Researcher: The target is the crossover junction endodeoxyribonuclease RuvC from Methylacidiphilum: MNKPIRILGIDPAIRKMGYGIVESNGDSVQLISYGVINGNGNDQVRRLRQLYDGLFEIVQKYVPEQVAMESVIFVQNRKTAIDMGAARGVALLLFSLKDLPVFEYSPRTVKIAATGRGSARKEQVSFMVRAILSLNYSPPADAADALAVALAHVHNLWNVRKGYDFIS

The starting nanobody, numbered sequentially along its chain, is: QWQLVESGGGLVQAGGSLRLSCTASGFTLSSFHVGWYRQTAGNEREWVAFITRGDITNYADSVKGRFTISRDNAKNTVYLQMNSLKPEDTAVYYCATWRSNSVPPSSWGQGTPVTVSS

Modeller: All structures and binding outcomes here are computed predictions, not laboratory measurements.

Researcher: How does the binder substitution S100M affect the thermodynamic favourability of binding?

Modeller: It is predicted to go down, so the starting design remains the reference. S100, in CDR3, only grazes the target's I132 and S134. The methionine mutant has no reliable bound model, perhaps because a long side chain lacks room there.

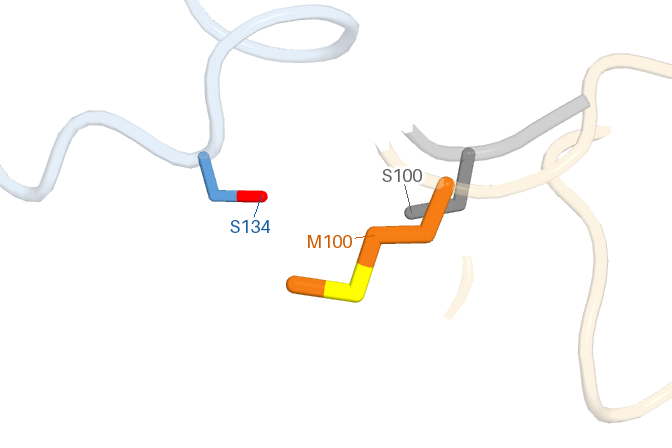
S100M beside target S134, with the old side chain in gray, the new one in orange and the target in blue. Dashes in these pictures mark polar contacts in a single prediction; some don't hold up in repeat predictions, and the text doesn't count them.

Researcher: What are W98Y and P104F together likely to do to binding?

Modeller: Likely diminish it greatly. In CDR3, W98 rests against target T115, M128 and I132, and P104 against target H155 and W158. The double mutant cannot be placed with confidence, and this pair alone cannot tell us which substitution is responsible.

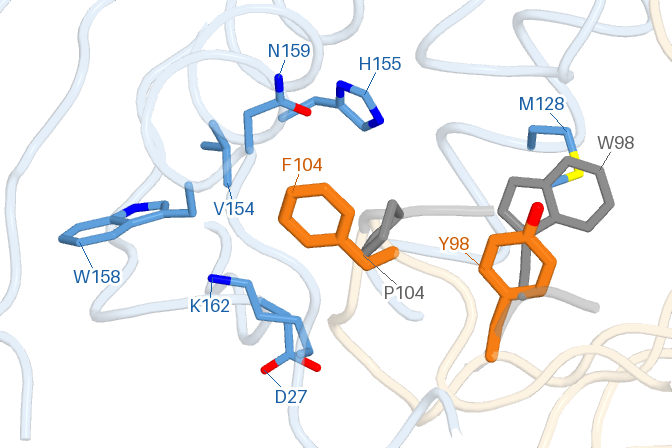
W98Y and P104F, with target residues including M128, H155 and W158.

Researcher: Does N58F weaken the interaction with the target?

Modeller: Yes, it is predicted to weaken it severely. N58, in CDR2, lies against target F127. Pairing aromatic rings might seem attractive, but no dependable complex emerges, suggesting that this spot suits a smaller, polar side chain.

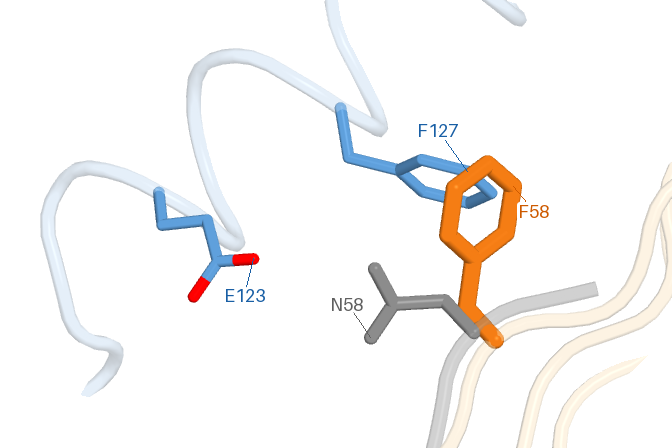
N58F overlaid on the reference pose, near target E123 and F127.

Researcher: Is W98Y alone positive, negative or null for affinity?

Modeller: Strongly negative, most likely, with no trustworthy pose even though the binder keeps P104. Tyrosine is smaller than tryptophan and carries a hydroxyl, so it probably covers the largely nonpolar patch of target T115, M128 and I132 less well.

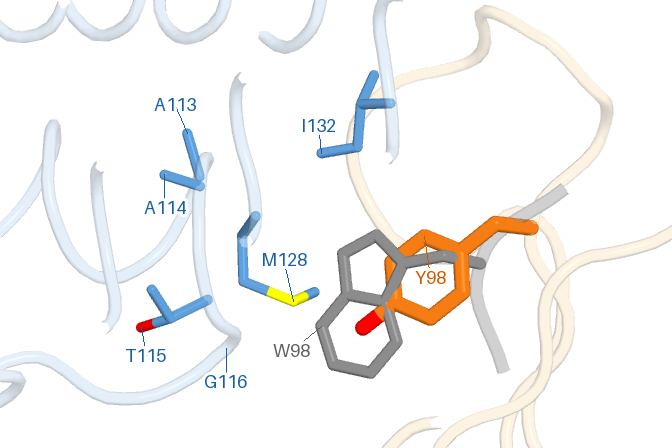
W98Y, with target residues including T115, M128 and I132.

Researcher: Does P104T strengthen binding?

Modeller: Yes, predicted binding strengthens, and this mutant becomes the reference. Proline's contacts with target H155 and W158 give way to threonine packing against target V160. Next door, binder V103 loses target L151 but gains packing and a backbone hydrogen bond with target D27. Farther away, binder D61 gains packing against target R121, while binder E44 loses contacts with target R117 and S119. Removing the proline ring may let CDR3 settle more comfortably.

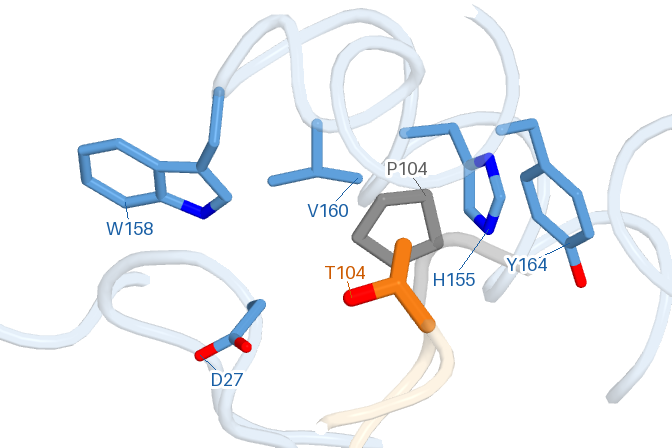
P104T amid target D27, H155, W158, V160 and Y164.

Researcher: What happens to the favourability of binding with T104L?

Modeller: It drops steeply in the prediction. Threonine sits against target V160, and although leucine is more hydrophobic, it yields no convincing complex. Its extra bulk or the missing hydroxyl could be the cause.

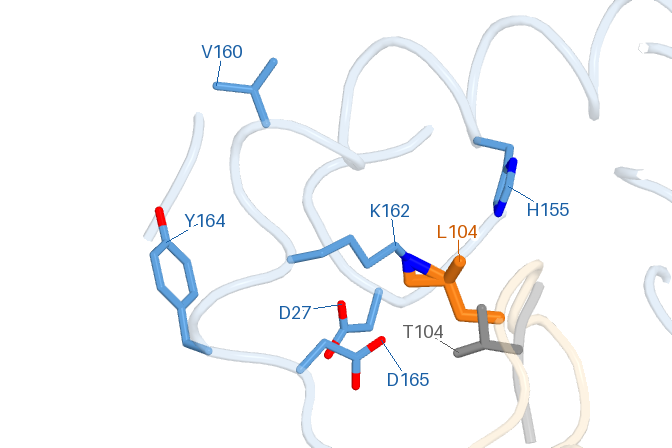
T104L, with target residues including H155, V160 and Y164.

Researcher: What is S102M likely to do to binding?

Modeller: Likely diminish it sharply. S102, in CDR3, just brushes target D27, V29 and I132, yet methionine leaves the binder's placement uncertain. The loop may need a small residue here to lie close to the target.

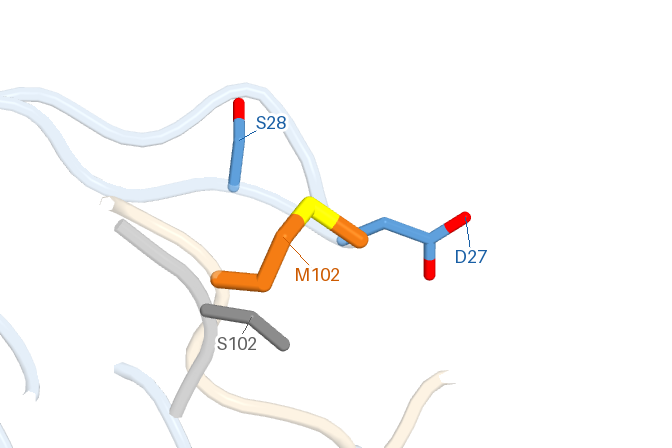
S102M beside target D27 and S28.

Researcher: Does F50Y weaken the interaction?

Modeller: Yes, the modelled interaction is far weaker, with no settled pose. F50, in CDR2, presses against target F127 and M128. Tyrosine adds only a hydroxyl, but burying that polar group among hydrophobic side chains is probably costly.

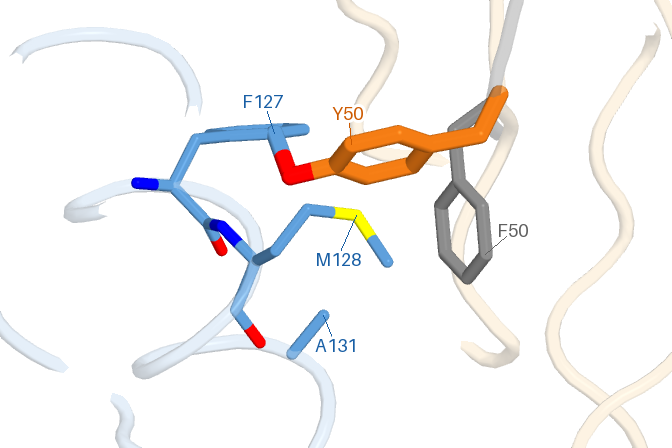
F50Y near target F127, M128 and A131.

Researcher: How would you rate N58R for affinity?

Modeller: Very negative, most likely. In the current reference, N58 hydrogen bonds to target E123 as well as touching target F127. Arginine could in principle pair with that glutamate, but no reliable arrangement appears. It may be too long for the space asparagine occupies.

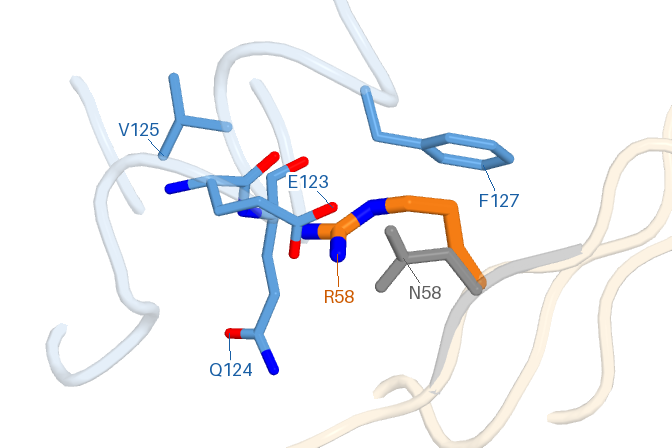
N58R overlaid on the reference pose, near target E123, Q124, V125 and F127.

Researcher: Does V103S strengthen binding?

Modeller: No, binding is expected to get much weaker. V103, in CDR3, nestles among target D27, V29, V154 and H155, and its backbone hydrogen bonds to that aspartate and histidine. The serine mutant has no clear bound position. Serine offers the same backbone groups, so valine's nonpolar bulk is probably what matters.

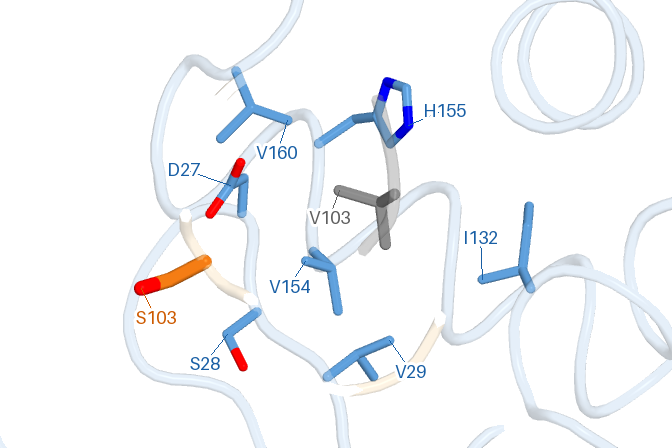
V103S overlaid on the reference pose, with target residues including D27, V29, V154 and H155.

Researcher: How is the favourability of binding affected by N58W?

Modeller: Computed favourability falls a long way. Asparagine's contacts with target E123 and F127 give way to an uncertain pose. Phenylalanine, arginine and tryptophan all fare badly here, which points to a size limit.

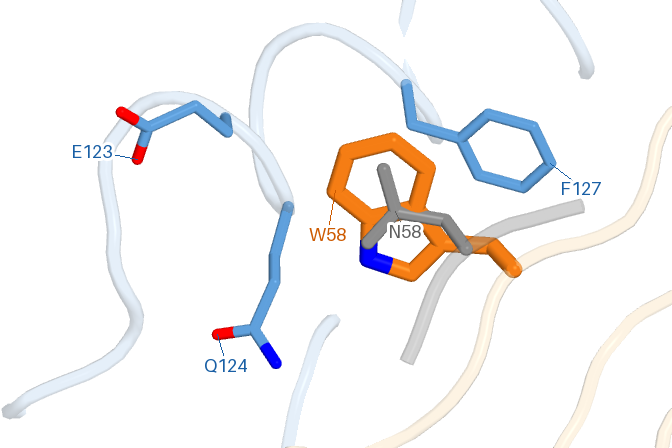
N58W near target E123, Q124 and F127.

Researcher: What is the likely effect of R53I?

Modeller: It likely enhances binding, and it joins P104T in the reference. Neither arginine nor isoleucine at this CDR2 position keeps a steady contact with the target. Elsewhere, binder T104 gains a hydrogen bond to the backbone of target V160, and binder W108 meets target Y164. The contacts do not explain how the substitution brings this about.

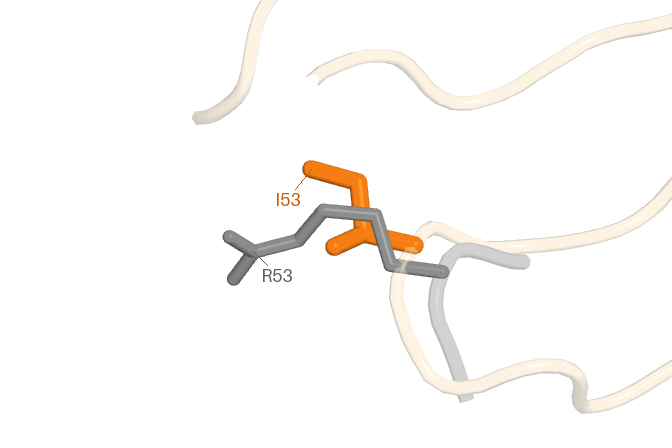
R53I, with no target residue near enough to be drawn.

Researcher: Do F50T and S100T together weaken the interaction?

Modeller: Yes, greatly, according to the prediction. In the reference, F50 covers target F127 and M128, and S100 now hydrogen bonds to target S134. The mutant gives no credible complex. Losing the aromatic ring is a plausible cause, but neither substitution is tested alone.

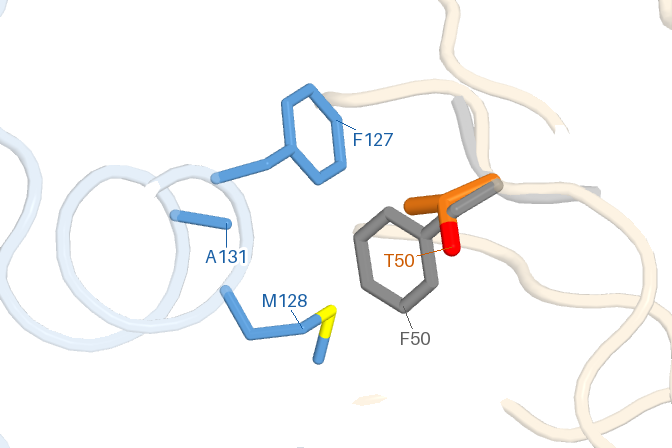
F50T overlaid on the reference pose, near target F127, M128 and A131.

Researcher: Would you call S102D positive, negative or null for affinity?

Modeller: Heavily negative, most likely. Serine lightly touches target D27 and I132, whereas the aspartate mutant cannot be positioned reliably. Repulsion from target D27 may contribute, although uncharged methionine also fares badly, so limited room could underlie both results.

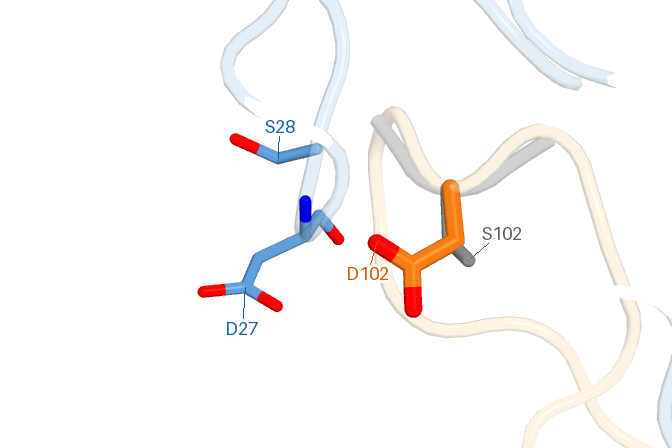
S102D beside target D27 and S28.

Researcher: Do N101I and T104N together strengthen binding?

Modeller: No, predicted binding gets far weaker, and the pose is unresolved. In CDR3, N101 hydrogen bonds to target S134 and the backbones of target V29 and I132. Binder T104 bonds to the backbone of target V160 and rests on target G163. Isoleucine cannot make side-chain hydrogen bonds, which may matter, but its effect cannot be separated from that of T104N.

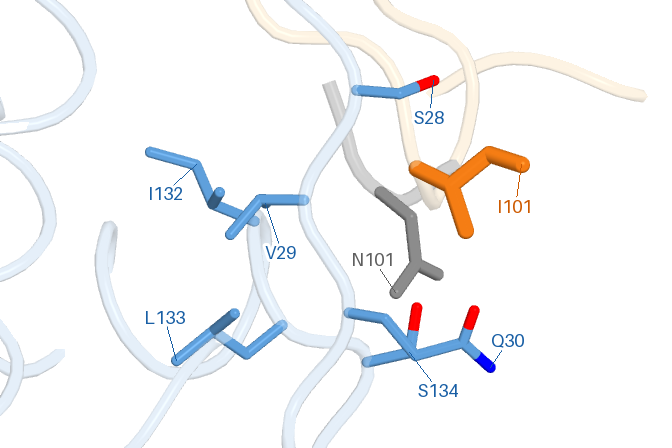
N101I overlaid on the reference pose, with target residues including V29, I132 and S134.

Researcher: How do I56S and S100P together affect the favourability of binding?

Modeller: It is predicted to go up, and both are kept. Position 56, in CDR2, only skims target F127 before and after. At binder position 100, proline gives up the hydrogen bond to target S134 and merely brushes that residue and target I132. Proline might steady CDR3, and serine might suit an exposed site, but the contacts do not account for the gain and neither substitution is isolated.

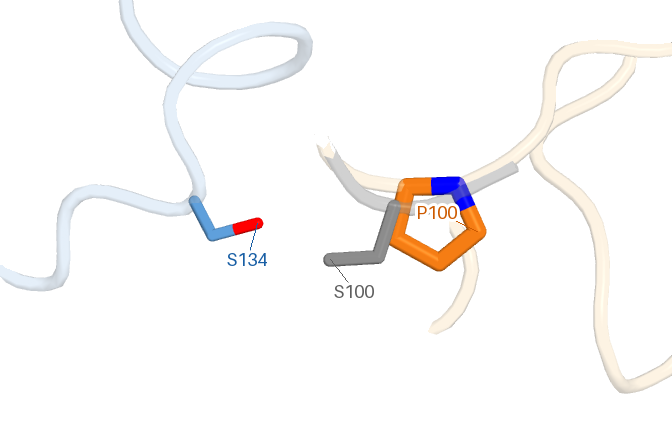
S100P beside target S134.

Researcher: Which design ranks best overall?

Modeller: The one carrying R53I, I56S, S100P and P104T, which has a confidently modelled interface and is predicted to bind far better than the start: QWQLVESGGGLVQAGGSLRLSCTASGFTLSSFHVGWYRQTAGNEREWVAFITIGDSTNYADSVKGRFTISRDNAKNTVYLQMNSLKPEDTAVYYCATWRPNSVTPSSWGQGTPVTVSS

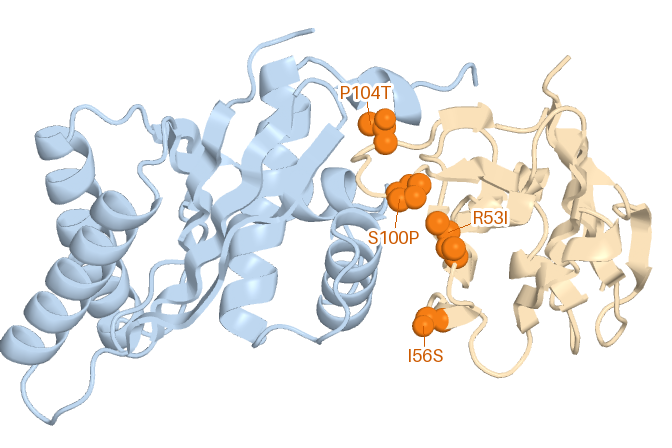
The whole final complex, with the target in pale blue, the binder in pale orange and side chains that differ from the start as orange spheres.

Researcher: What does this target want from a binder?

Modeller: The predictions favour hydrophobic cover for the target's helical F127, M128 and I132, supplied by binder W47, F50 and W98. Even tyrosine is a poor replacement at 50 or 98. Alongside them, binder position 58 does best with compact asparagine.

They also favour a CDR3 that hydrogen bonds to the target's backbone through N101 and V103, with the valine tucked against target V29, V154 and H155. Threonine is preferred to proline or leucine at binder position 104. Salt bridges join binder E44, D61 and R99 to target R108, R121 and D27, respectively, though no mutant tests them.

Where the binder makes little contact, the predictions favour isoleucine at 53, and serine at 56 together with proline at 100. They argue against large side chains at 58, methionine at 100, methionine or aspartate in place of serine at 102, and serine in place of valine at 103.